# Side-chain replacements in an antibody Fv directed at endoribonuclease YbeY

Target, endoribonuclease YbeY from the Nitrospinae/Tectomicrobia group: MPALRRRAEAILSSLRSEHESVSVVLISDRAMRPLNRRFRGLDETTDVLSFPLPTPAGGGDEGPYLGDVVISADEAARQAAEEGESLAEAIDRLLIHGILHLKGHDHHAPREAGRMRRKERELGGILEKMRRGEHRRRR

Starting antibody Fv: VH: QVELVQSGAEVKKPGESLKISCKGSGYTSIPYFIGWVRQAPGKGLEWMGEINIFFSYTEYSPSFQGQVTISADKSISTAYLQWSSLKASDTAMYYCARLNPGGTAFAYWGQGTLVTVSS VL: DIALTQPASVSGSPGQSITISCTGTSSDVEILKYVSWYQQHPGKAPKLMIYEVSKRPSGVSNRFSGSKSGNTASLTISGLQAEDEADYYCSSWVGSTKIEVFGGGTKLTVL

Folding the sequences together gives this model.
């Protein structure tokens, strides 16, 4: 929980959005399926859903709560196994994807998909450095 | 043991605002969808829309989009249905209902809130 | 557009079986994928009787069964009893438009 919050804050800071906030929740496939059915109309589990909130009008300098990023821990674990990466790496990737969607990025159009993938790589590098830095300090 | 308790009956005049509530007991299920269903006197059930209590996800029936506001306060497990300006045609029984864990049916229903709007 | 059509009324005698139909519009291939059925007695909230076409919630009598064929879902009540006299609604979530649709309702009279 605290580590996942710090990672979300690092992503937002890199997006020049450090005064905005998001909620991040890990859930099971069983909990994800009904959300995906109602939100996207798909009767299946998925890896991540983003629930945006409208930006409050006249919010001043206290930037808005952007919404929720909901990640399937079960799907993250399967993706980690398939890709030969750690669970933390899979969760970081899904978190980046979810936050970029809350910030209005999209992968439906080819040009937008390219920009999103570039942003994902950039943020992935930042979180990788955080993982390595945290590991060194524990030693 | 899921239980939905709605606010009491309301008698209002056209043009007045109103906010009615639906409080759930037994918390914790993340796929916690509350739907609002209208039943005009002698008529059938009409889905108005729904909200996930824990996430700010709301859907409206096209027939009610812009006519009402559905909201929630997750800290007290409560969903709301709100009118800014009531019409006589808003006279109806209003039920809240919670989706089953699979998200395929409304398994739990509140007792209903009768709203009467007359001049 | 998207609709679930039910007969306005059906009737039967105690001990008989009756079937209530719920027909989707021909333009929606998934409207009946996960049909649910609700019973409503006068002055009472609806009660879920069948979900996902044929599943019964805990506490619902096995006299109630659900099925689907083509573009029509059916609720069958066997061994009719006086307390089965109620209004019955079918319903389904249409994922492509994110709308829950209720049928118009069927009044069951037990003669």
């Amino acid at each position: 929980m605290p580590a996942l919050r710090r990672r979300a804050e690092a992503i937002l800071s890199s997006l020049r959005s450090e005064h905005e906030s998001v909620s991040v929740v890990l859930i099971s496939d069983r909990a994800m399926r009904p959300l995906n059915r109602r939100f996207r109309g798909l009767d299946e589990t998925t890896d991540v859903l983003s629930f945006p909130l409208p930006t409050p009008a006249g919010g001043g300098d206290e930037g808005p709560y952007l919404g929720d990023v909901v990640i399937s821990a079960d799907e993250a674990a399967r993706q980690a196994a398939e890709e030969g990466e750690s669970l933390a790496e899979a969760i970081d990737r899904l978190l980046i994807h979810g936050i970029l969607h809350l910030k209005g990025h999209d992968h439906h159009a080819p040009r937008e998909a390219g920009r999103m993938r570039r942003k994902e790589r950039e943020l992935g590098g930042i979180l990788e450095k955080m993982r390595r830095g945290e590991h060194r300090r524990r030693r | 043991q899921v239980e939905l308790v709605q606010s009491g009956a309301e008698v209002k005049k056209p043009g007045e605002s109103l906010k009615i509530s639906c409080k759930g007991s037994g918390y914790t299920s993340i796929p916690y969808f509350i739907g609002w269903v209208r039943q005009a006197p002698g008529k059938g059930l009409e889905w108005m829309g729904e909200i996930n209590i824990f996430f700010s996800y709301t859907e409206y029936s096209p027939s009610f989009q812009g006519q009402v506001t559905i909201s929630a306060d997750k800290s007290i497990s409560t969903a709301y249905l709100q009118w800014s300006s009531l019409k006589a045609s808003d006279t109806a029984m209003y039920y809240c209902a919670r989706l089953n864990p699979g998200g395929t049916a409304f398994a739990y229903w509140g007792q209903g809130t009768l709203v009467t709007v007359s001049s | 557009d998207i609709a679930l059509t039910q007969p306005a009324s059906v009737s039967g005698s105690p001990g008989q079986s009756i079937t209530i139909s719920c027909t989707g519009t021909s333009s929606d291939v998934e409207i009946l994928k996960y049909v649910s059925w609700y019973q409503q007695h006068p002055g009472k909230a609806p009660k879920l009787m069948i979900y996902e076409v044929s599943k019964r919630p805990s506490g619902v009598s096995n006299r109630f069964s659900g099925s689907k064929s083509g573009n029509t879902a059916s609720l069958t009540i066997s061994g009719l009893q006086a307390e089965d006299e109620a209004d019955y609604y079918c319903s389904s979530w249409v994922g492509s438009t994110k709308i829950e649709v209720f049928g118009g309702g069927t009044k069951l009279t037990v003669l």

The site on YbeY combined a helical segment, bearing Pro34, Leu35, Arg37, Arg38 and Phe39, with strands that presented Val25, Phe51, Asp68 and Val70. In the starting design, CDR-H2 covered the largely nonpolar surface where helix and strands met. A glutamate from each antibody chain paired with target Arg38, while CDR-L1 reached Asp43 in a target loop.

Binder residues carry the prefix H: or L: for the heavy or light chain, and target residues carry none. Numbering is sequential along each chain. Every structure and outcome described here was computed, and none was measured.

## L:W93F

Replacing L:Trp93 in CDR-L3 with phenylalanine was predicted to strengthen binding. The tryptophan had rested against Arg38 and donated a hydrogen bond to the backbone of Arg37. Phenylalanine could not make that bond, but it lay against both arginines, and the backbone of H:Gly103 gained a hydrogen bond to Arg37. The smaller ring may have let the two CDR3 loops fit the helix better. This variant became the working design.

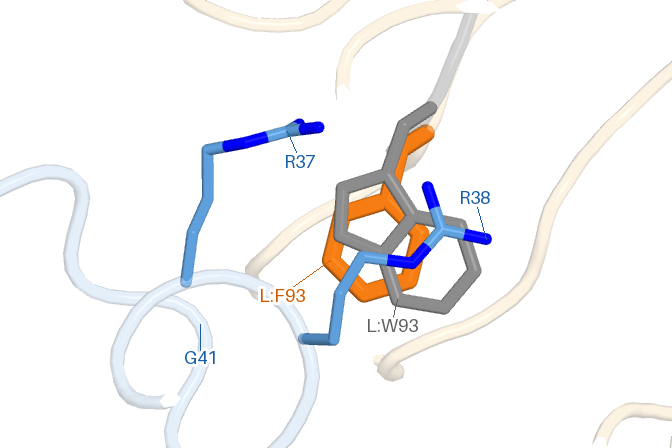
L:W93F beside Arg37, Arg38 and Gly41, with the old side chain in gray, the new one in orange and target residues in blue. These views use one predicted model apiece and draw its polar contacts as dashes; a bond that most other predictions lack is treated as absent in the text.

## H:F55L

With leucine in place of H:Phe55 in CDR-H2, the Fv was predicted to bind more tightly. Leucine kept the contacts with Leu35, Phe51, Asp68 and Val70 and gave up the one with Val25, which H:Ile30 took over. A compact, branched side chain probably suited the space between helix and strands better than a flat ring. The replacement was carried forward.

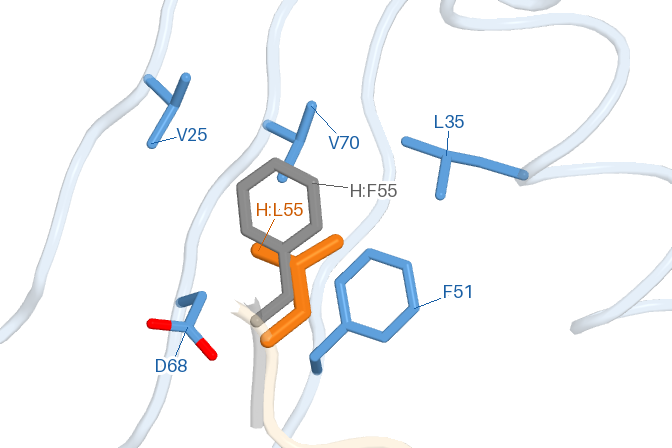
H:F55L among target Val25, Leu35, Phe51, Asp68 and Val70.

## H:I30L + H:G102R

The pairing of H:I30L in CDR-H1 with H:G102R in CDR-H3 came out behind in the prediction. H:Ile30 had fitted against Val25, Ile27 and Leu35, whereas leucine only grazed Val25, Ile27 and Ala31. The arginine, like the glycine before it, hardly reached Pro34, and H:Gly103 lost its bond to Arg37. Nonpolar contact seemed to have been lost with nothing in return, although either replacement could have caused the decline.

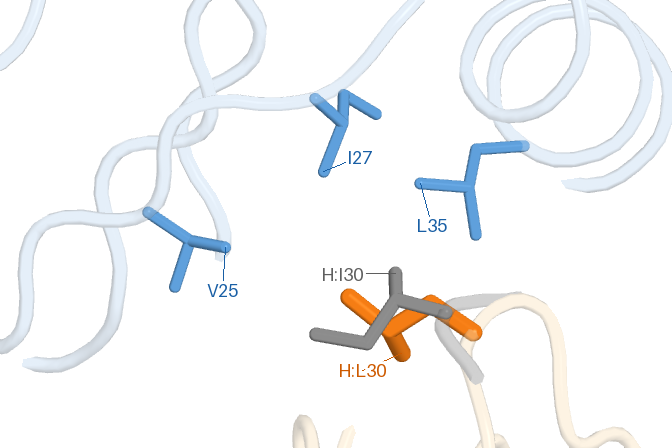
H:I30L with target Val25, Ile27 and Leu35.

## H:S56L + H:L99W

The calculation strongly disfavored H:S56L in CDR-H2 combined with H:L99W in CDR-H3. H:Ser56 had touched Phe51 and Leu53 and bonded to Asp68 through both its hydroxyl and its backbone. Leucine kept only the Leu53 contact. Tryptophan retained the contact of H:Leu99 with Arg38 and added Pro34, but H:Ile30, H:Pro31 and H:Leu55 parted from Ile27, Pro34 and Val70, respectively. Such scattered losses suggested that added bulk at one or both positions had shifted the heavy chain.

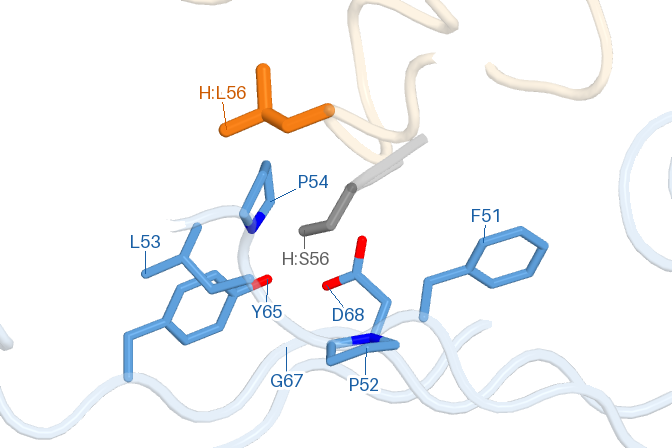
H:S56L with nearby target residues, including Phe51, Leu53 and Asp68.

## L:Y34S

Serine in place of L:Tyr34 in CDR-L1 was predicted to weaken binding. The tyrosine had lain against Arg37 and Asp43 and hydrogen-bonded to the latter. Serine made no lasting contact, and the neighboring L:Lys33 lost its salt bridge to Asp43. That lysine also left the like-charged Arg33, and H:Gly103 gained a backbone bond to Arg38, but these changes did not compensate. A hydroxyl was apparently of little use without the reach and surface of the ring.

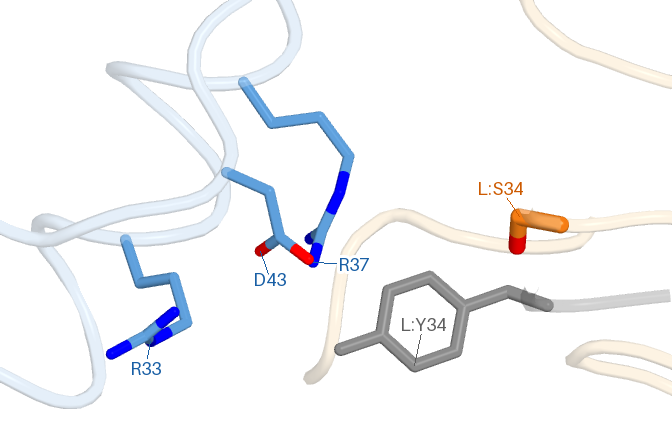
L:Y34S with target Arg33, Arg37 and Asp43.

## L:Y34R + L:G95D

A variant carrying L:Y34R in CDR-L1 and L:G95D in CDR-L3 fell far behind in the prediction. It gave no reliable model of the complex, so its contacts were unknown. L:Gly95 had only brushed Gly41, while L:Tyr34 had engaged Arg37 and Asp43. An arginine there might have been repelled by Arg33 and Arg37, but its effect could not be separated from that of the aspartate.

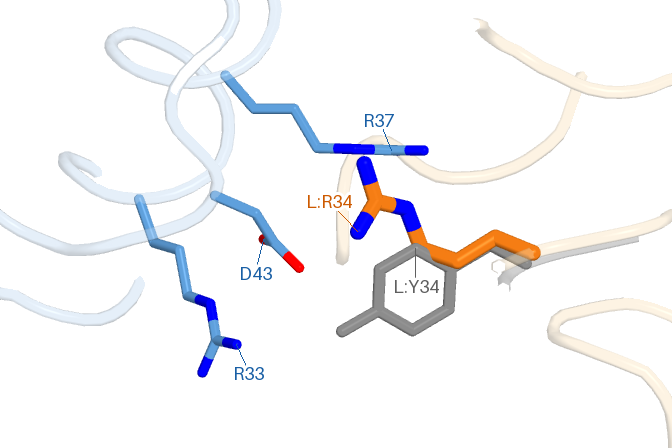
L:Y34R laid onto the working design's pose, near target Arg33, Arg37 and Asp43.

## H:F33Y

The Fv was predicted to bind more weakly when H:Phe33 in CDR-H1 became tyrosine. Both rings sat against Leu35 and Arg38, but in the variant H:Ile30 lost touch with Val25 and Ile27. Making room for the hydroxyl may have moved the loop, so that the cost appeared a few residues away.

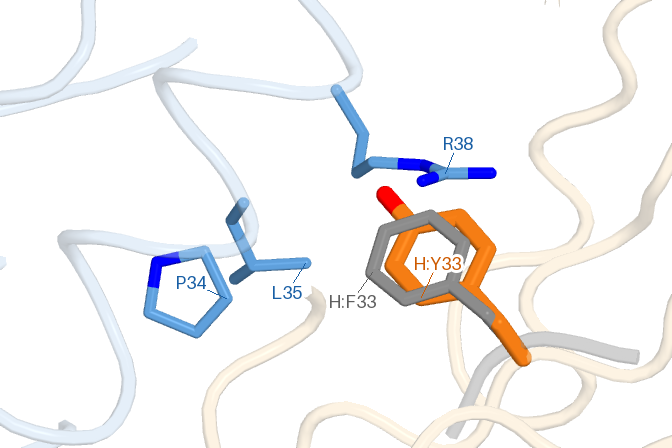
H:F33Y with target Pro34, Leu35 and Arg38.

## H:F33G

Glycine at the same position was disfavored by the calculation. The contacts with Leu35 and Arg38 disappeared with the ring, although H:Gly103 gained a backbone bond to Arg38. Together with the tyrosine result, this suggested that the helix was best matched here by a substantial side chain without a polar tip.

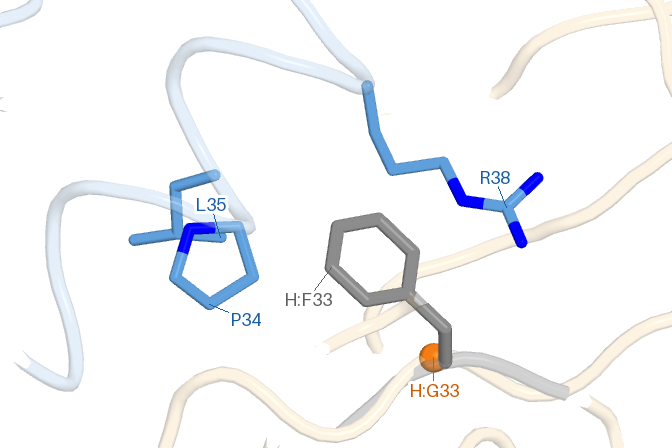
H:F33G with target Pro34, Leu35 and Arg38.

## H:E50H

Exchanging H:Glu50 in CDR-H2 for histidine was predicted to weaken binding. The glutamate had formed a salt bridge with Arg38, whereas histidine, usually uncharged at neutral pH, merely leaned against it. H:Ser56 also lost contact with Phe51. A new backbone bond from H:Gly103 to Arg38 appeared to be a poor substitute for the charge pair.

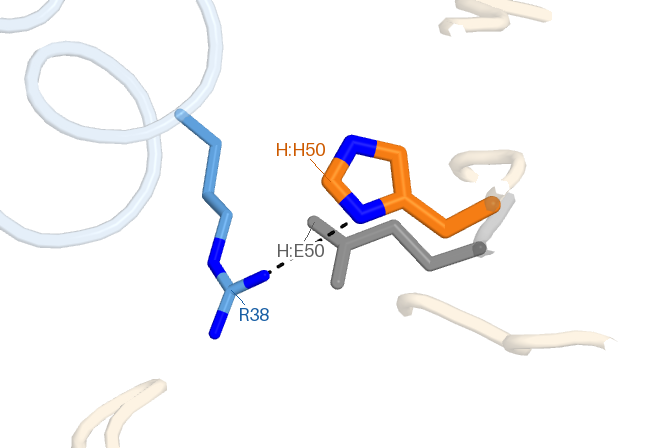
H:E50H beside target Arg38.

## H:L55R

Arginine in place of H:Leu55 in CDR-H2 came out far behind in the prediction, and the Fv could not be placed on the target with confidence. The leucine had been surrounded by Leu35, Phe51, Asp68 and Val70. Although Asp68 offered a possible partner, burying a long, charged side chain among the nonpolar residues was probably too costly.

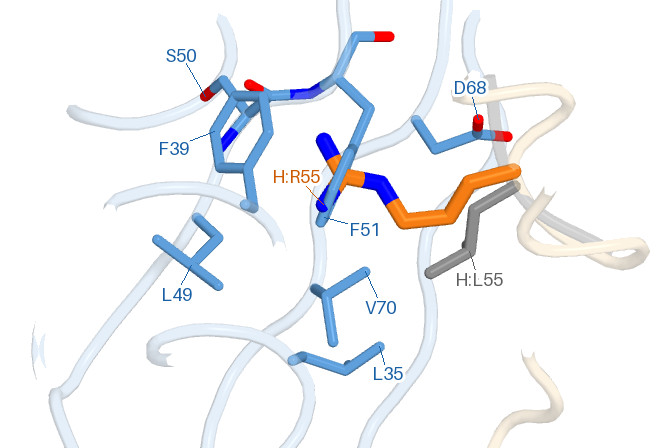
H:L55R laid onto the working design's pose, among target residues including Leu35, Phe51, Asp68 and Val70.

## H:E50K + H:G102E

With H:E50K in CDR-H2 and H:G102E in CDR-H3, the variant was predicted to bind much more weakly. Lysine put a positive charge beside Arg38 where a salt bridge had been, and H:Ser56 drew away from Phe51. CDR-H3 rearranged its contacts: H:Glu102 took over the backbone bond to Arg37, H:Gly103 bonded to Arg38, and H:Thr104 settled against Arg37. The charge reversal was the likelier cause of the loss, in keeping with H:E50H, but it was not tested alone.

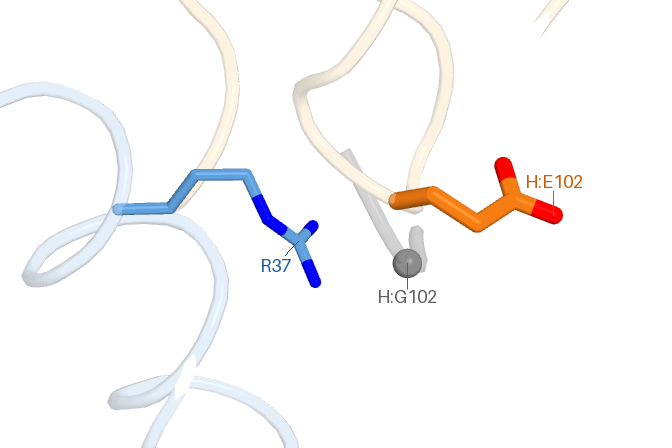
H:G102E beside target Arg37.

## H:P31N + H:G102D

The calculation favored H:P31N in CDR-H1 together with H:G102D in CDR-H3. Proline had rested on Ala31, Pro34 and Leu35. Asparagine stayed against the last two and added hydrogen bonds to the target backbone at Ala31 and Leu35. Where glycine had only skimmed Pro34, aspartate formed a salt bridge with Arg30. These polar contacts plausibly outweighed the loss of contact between H:Ile30 and Ile27, though neither replacement could be credited alone. Both entered the working design.

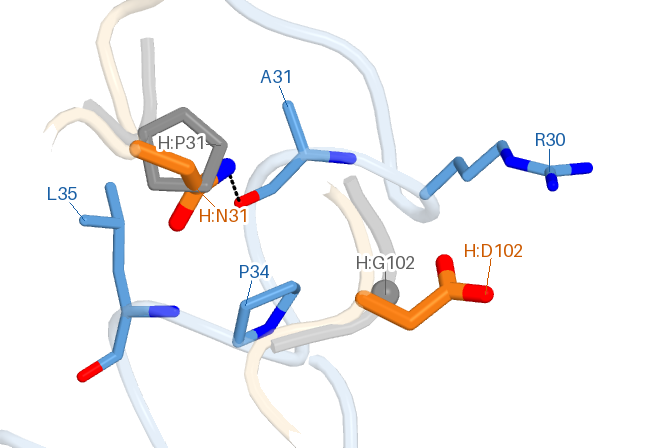
H:P31N + H:G102D with target Arg30, Ala31, Pro34 and Leu35.

## H:F33I + L:K98E

Combining H:F33I in CDR-H1 with L:K98E in CDR-L3 was predicted to weaken binding greatly. No dependable structure emerged, leaving only the old contacts as a guide. H:Phe33 had covered Leu35 and Arg38, while L:Lys98 had bonded to the backbone of Phe39 and lain along Arg40. Isoleucine lacks the broad ring, and a glutamate side chain cannot donate a hydrogen bond to a carbonyl, so either change could have contributed.

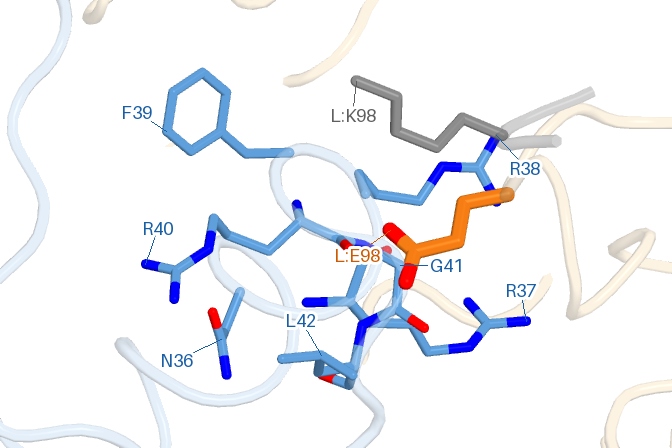
L:K98E laid onto the working design's pose, beside the target segment from Asn36 to Leu42.

## H:Y57L + H:L99Y

The variant with H:Y57L in CDR-H2 and H:L99Y in CDR-H3 came out behind in the prediction. H:Leu57 still met Phe39 and Phe51 but lost the tyrosine's contact with Arg38, including a hydrogen bond to its backbone. H:Tyr99 stayed against Arg38 and added a hydrogen bond to it. Meanwhile, H:Ser56 lost its bonds to Asp68 and H:Leu55 left Val70, suggesting that a looser CDR-H2 cost more than the new bond returned.

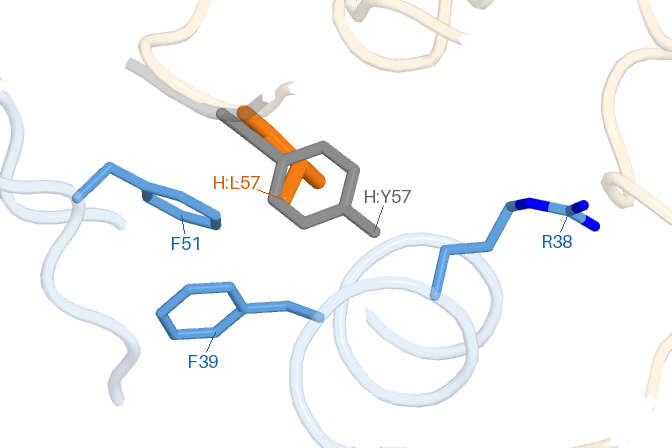
H:Y57L with target Arg38, Phe39 and Phe51.

## H:L55Y

Tyrosine in place of H:Leu55 in CDR-H2 was strongly disfavored by the calculation. Like leucine, it touched Leu35, Phe51, Asp68 and Val70, and H:Ile30 even regained Ile27, so the contacts did not explain the result. Crowding by the ring or burial of the hydroxyl was a possible cause, consistent with the earlier preference for leucine over phenylalanine.

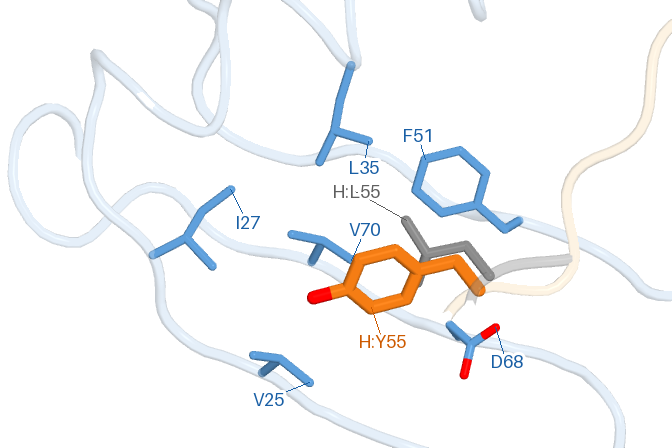
H:L55Y among target Val25, Ile27, Leu35, Phe51, Asp68 and Val70.

## H:F54K

Replacing H:Phe54 in CDR-H2 with lysine left predicted binding essentially unchanged. Both side chains made only glancing contact with Asp68, and renewed contact between H:Ile30 and Ile27 brought no clear benefit. Although next to H:Leu55, this position seemed to lie at the margin of the interface. The working design kept phenylalanine.

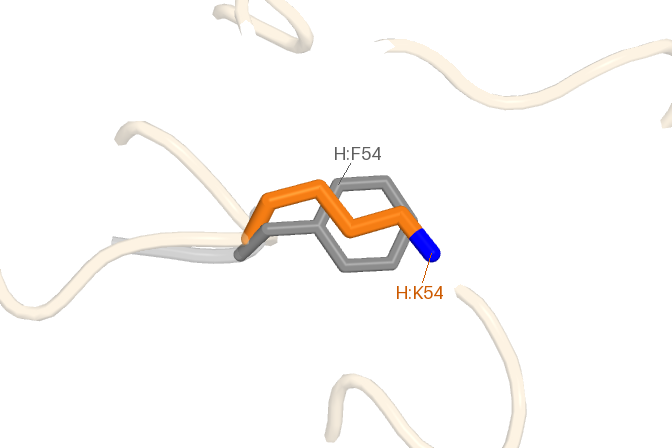
H:F54K, with no target residue close enough to be drawn.

## H:N31D

The Fv was predicted to bind more weakly with aspartate in place of H:Asn31 in CDR-H1. Only the Pro34 contact survived at this position, and the hydrogen bonds to the backbone of Ala31 and Leu35 were gone. Aspartate has nearly the shape of asparagine but lacks its amide donor, which probably explained that loss. H:Asp102 also lost its salt bridge to Arg30, and a new contact between H:Thr104 and Arg37 did not make up the difference.

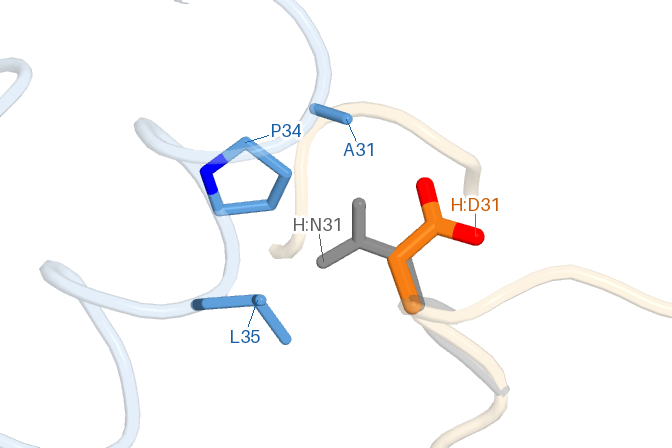
H:N31D with target Ala31, Pro34 and Leu35.

## The final design

The best design carried L:W93F + H:F55L + H:P31N + H:G102D. It was predicted to bind much more tightly than the starting Fv, and its interface was modelled with confidence.

Final sequence: VH: QVELVQSGAEVKKPGESLKISCKGSGYTSINYFIGWVRQAPGKGLEWMGEINIFLSYTEYSPSFQGQVTISADKSISTAYLQWSSLKASDTAMYYCARLNPDGTAFAYWGQGTLVTVSS VL: DIALTQPASVSGSPGQSITISCTGTSSDVEILKYVSWYQQHPGKAPKLMIYEVSKRPSGVSNRFSGSKSGNTASLTISGLQAEDEADYYCSSFVGSTKIEVFGGGTKLTVL

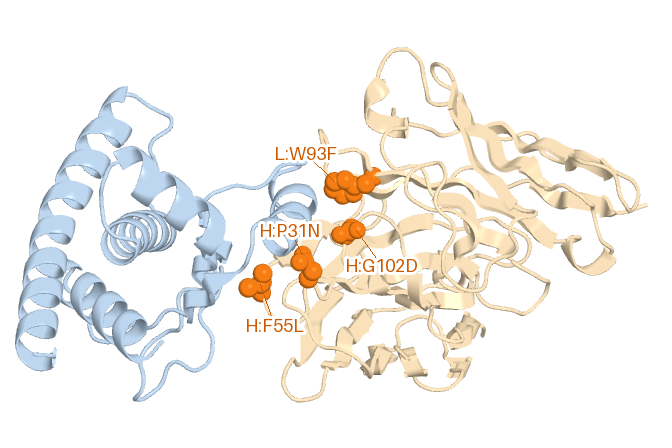
The whole final complex, with the target in pale blue, the binder in pale orange and side chains that differ from the start as orange spheres.

## What this target wants from a binder

Along the arginine-rich helix, the predictions favored well-placed acidic groups amid nonpolar surface. H:Glu50 and L:Glu100 paired with Arg38, which was also flanked by H:Phe33, H:Tyr57, H:Leu99 and L:Phe93. An amide donor, H:Asn31, facing the helix backbone and a carboxylate, H:Asp102, facing Arg30 were favored as a pair.

Between helix and strands, the preferred side chain was the compact, aliphatic H:Leu55. Near Arg37 and Asp43, it was L:Tyr34, with both a ring and a hydroxyl. The small H:Ser56 and the donors H:Tyr57 and L:Lys98 also appeared worth keeping, although each was changed only alongside another residue.

The predictions argued against aromatic or positively charged replacements for H:Leu55, against removing or reversing the charge of H:Glu50, and against turning H:Asn31 into an acid. They also disfavored removing the ring of H:Phe33 or L:Tyr34, or adding a hydroxyl to H:Phe33. Even on this basic surface, negative charge appeared useful only where it could pair with an arginine without displacing a hydrogen-bond donor.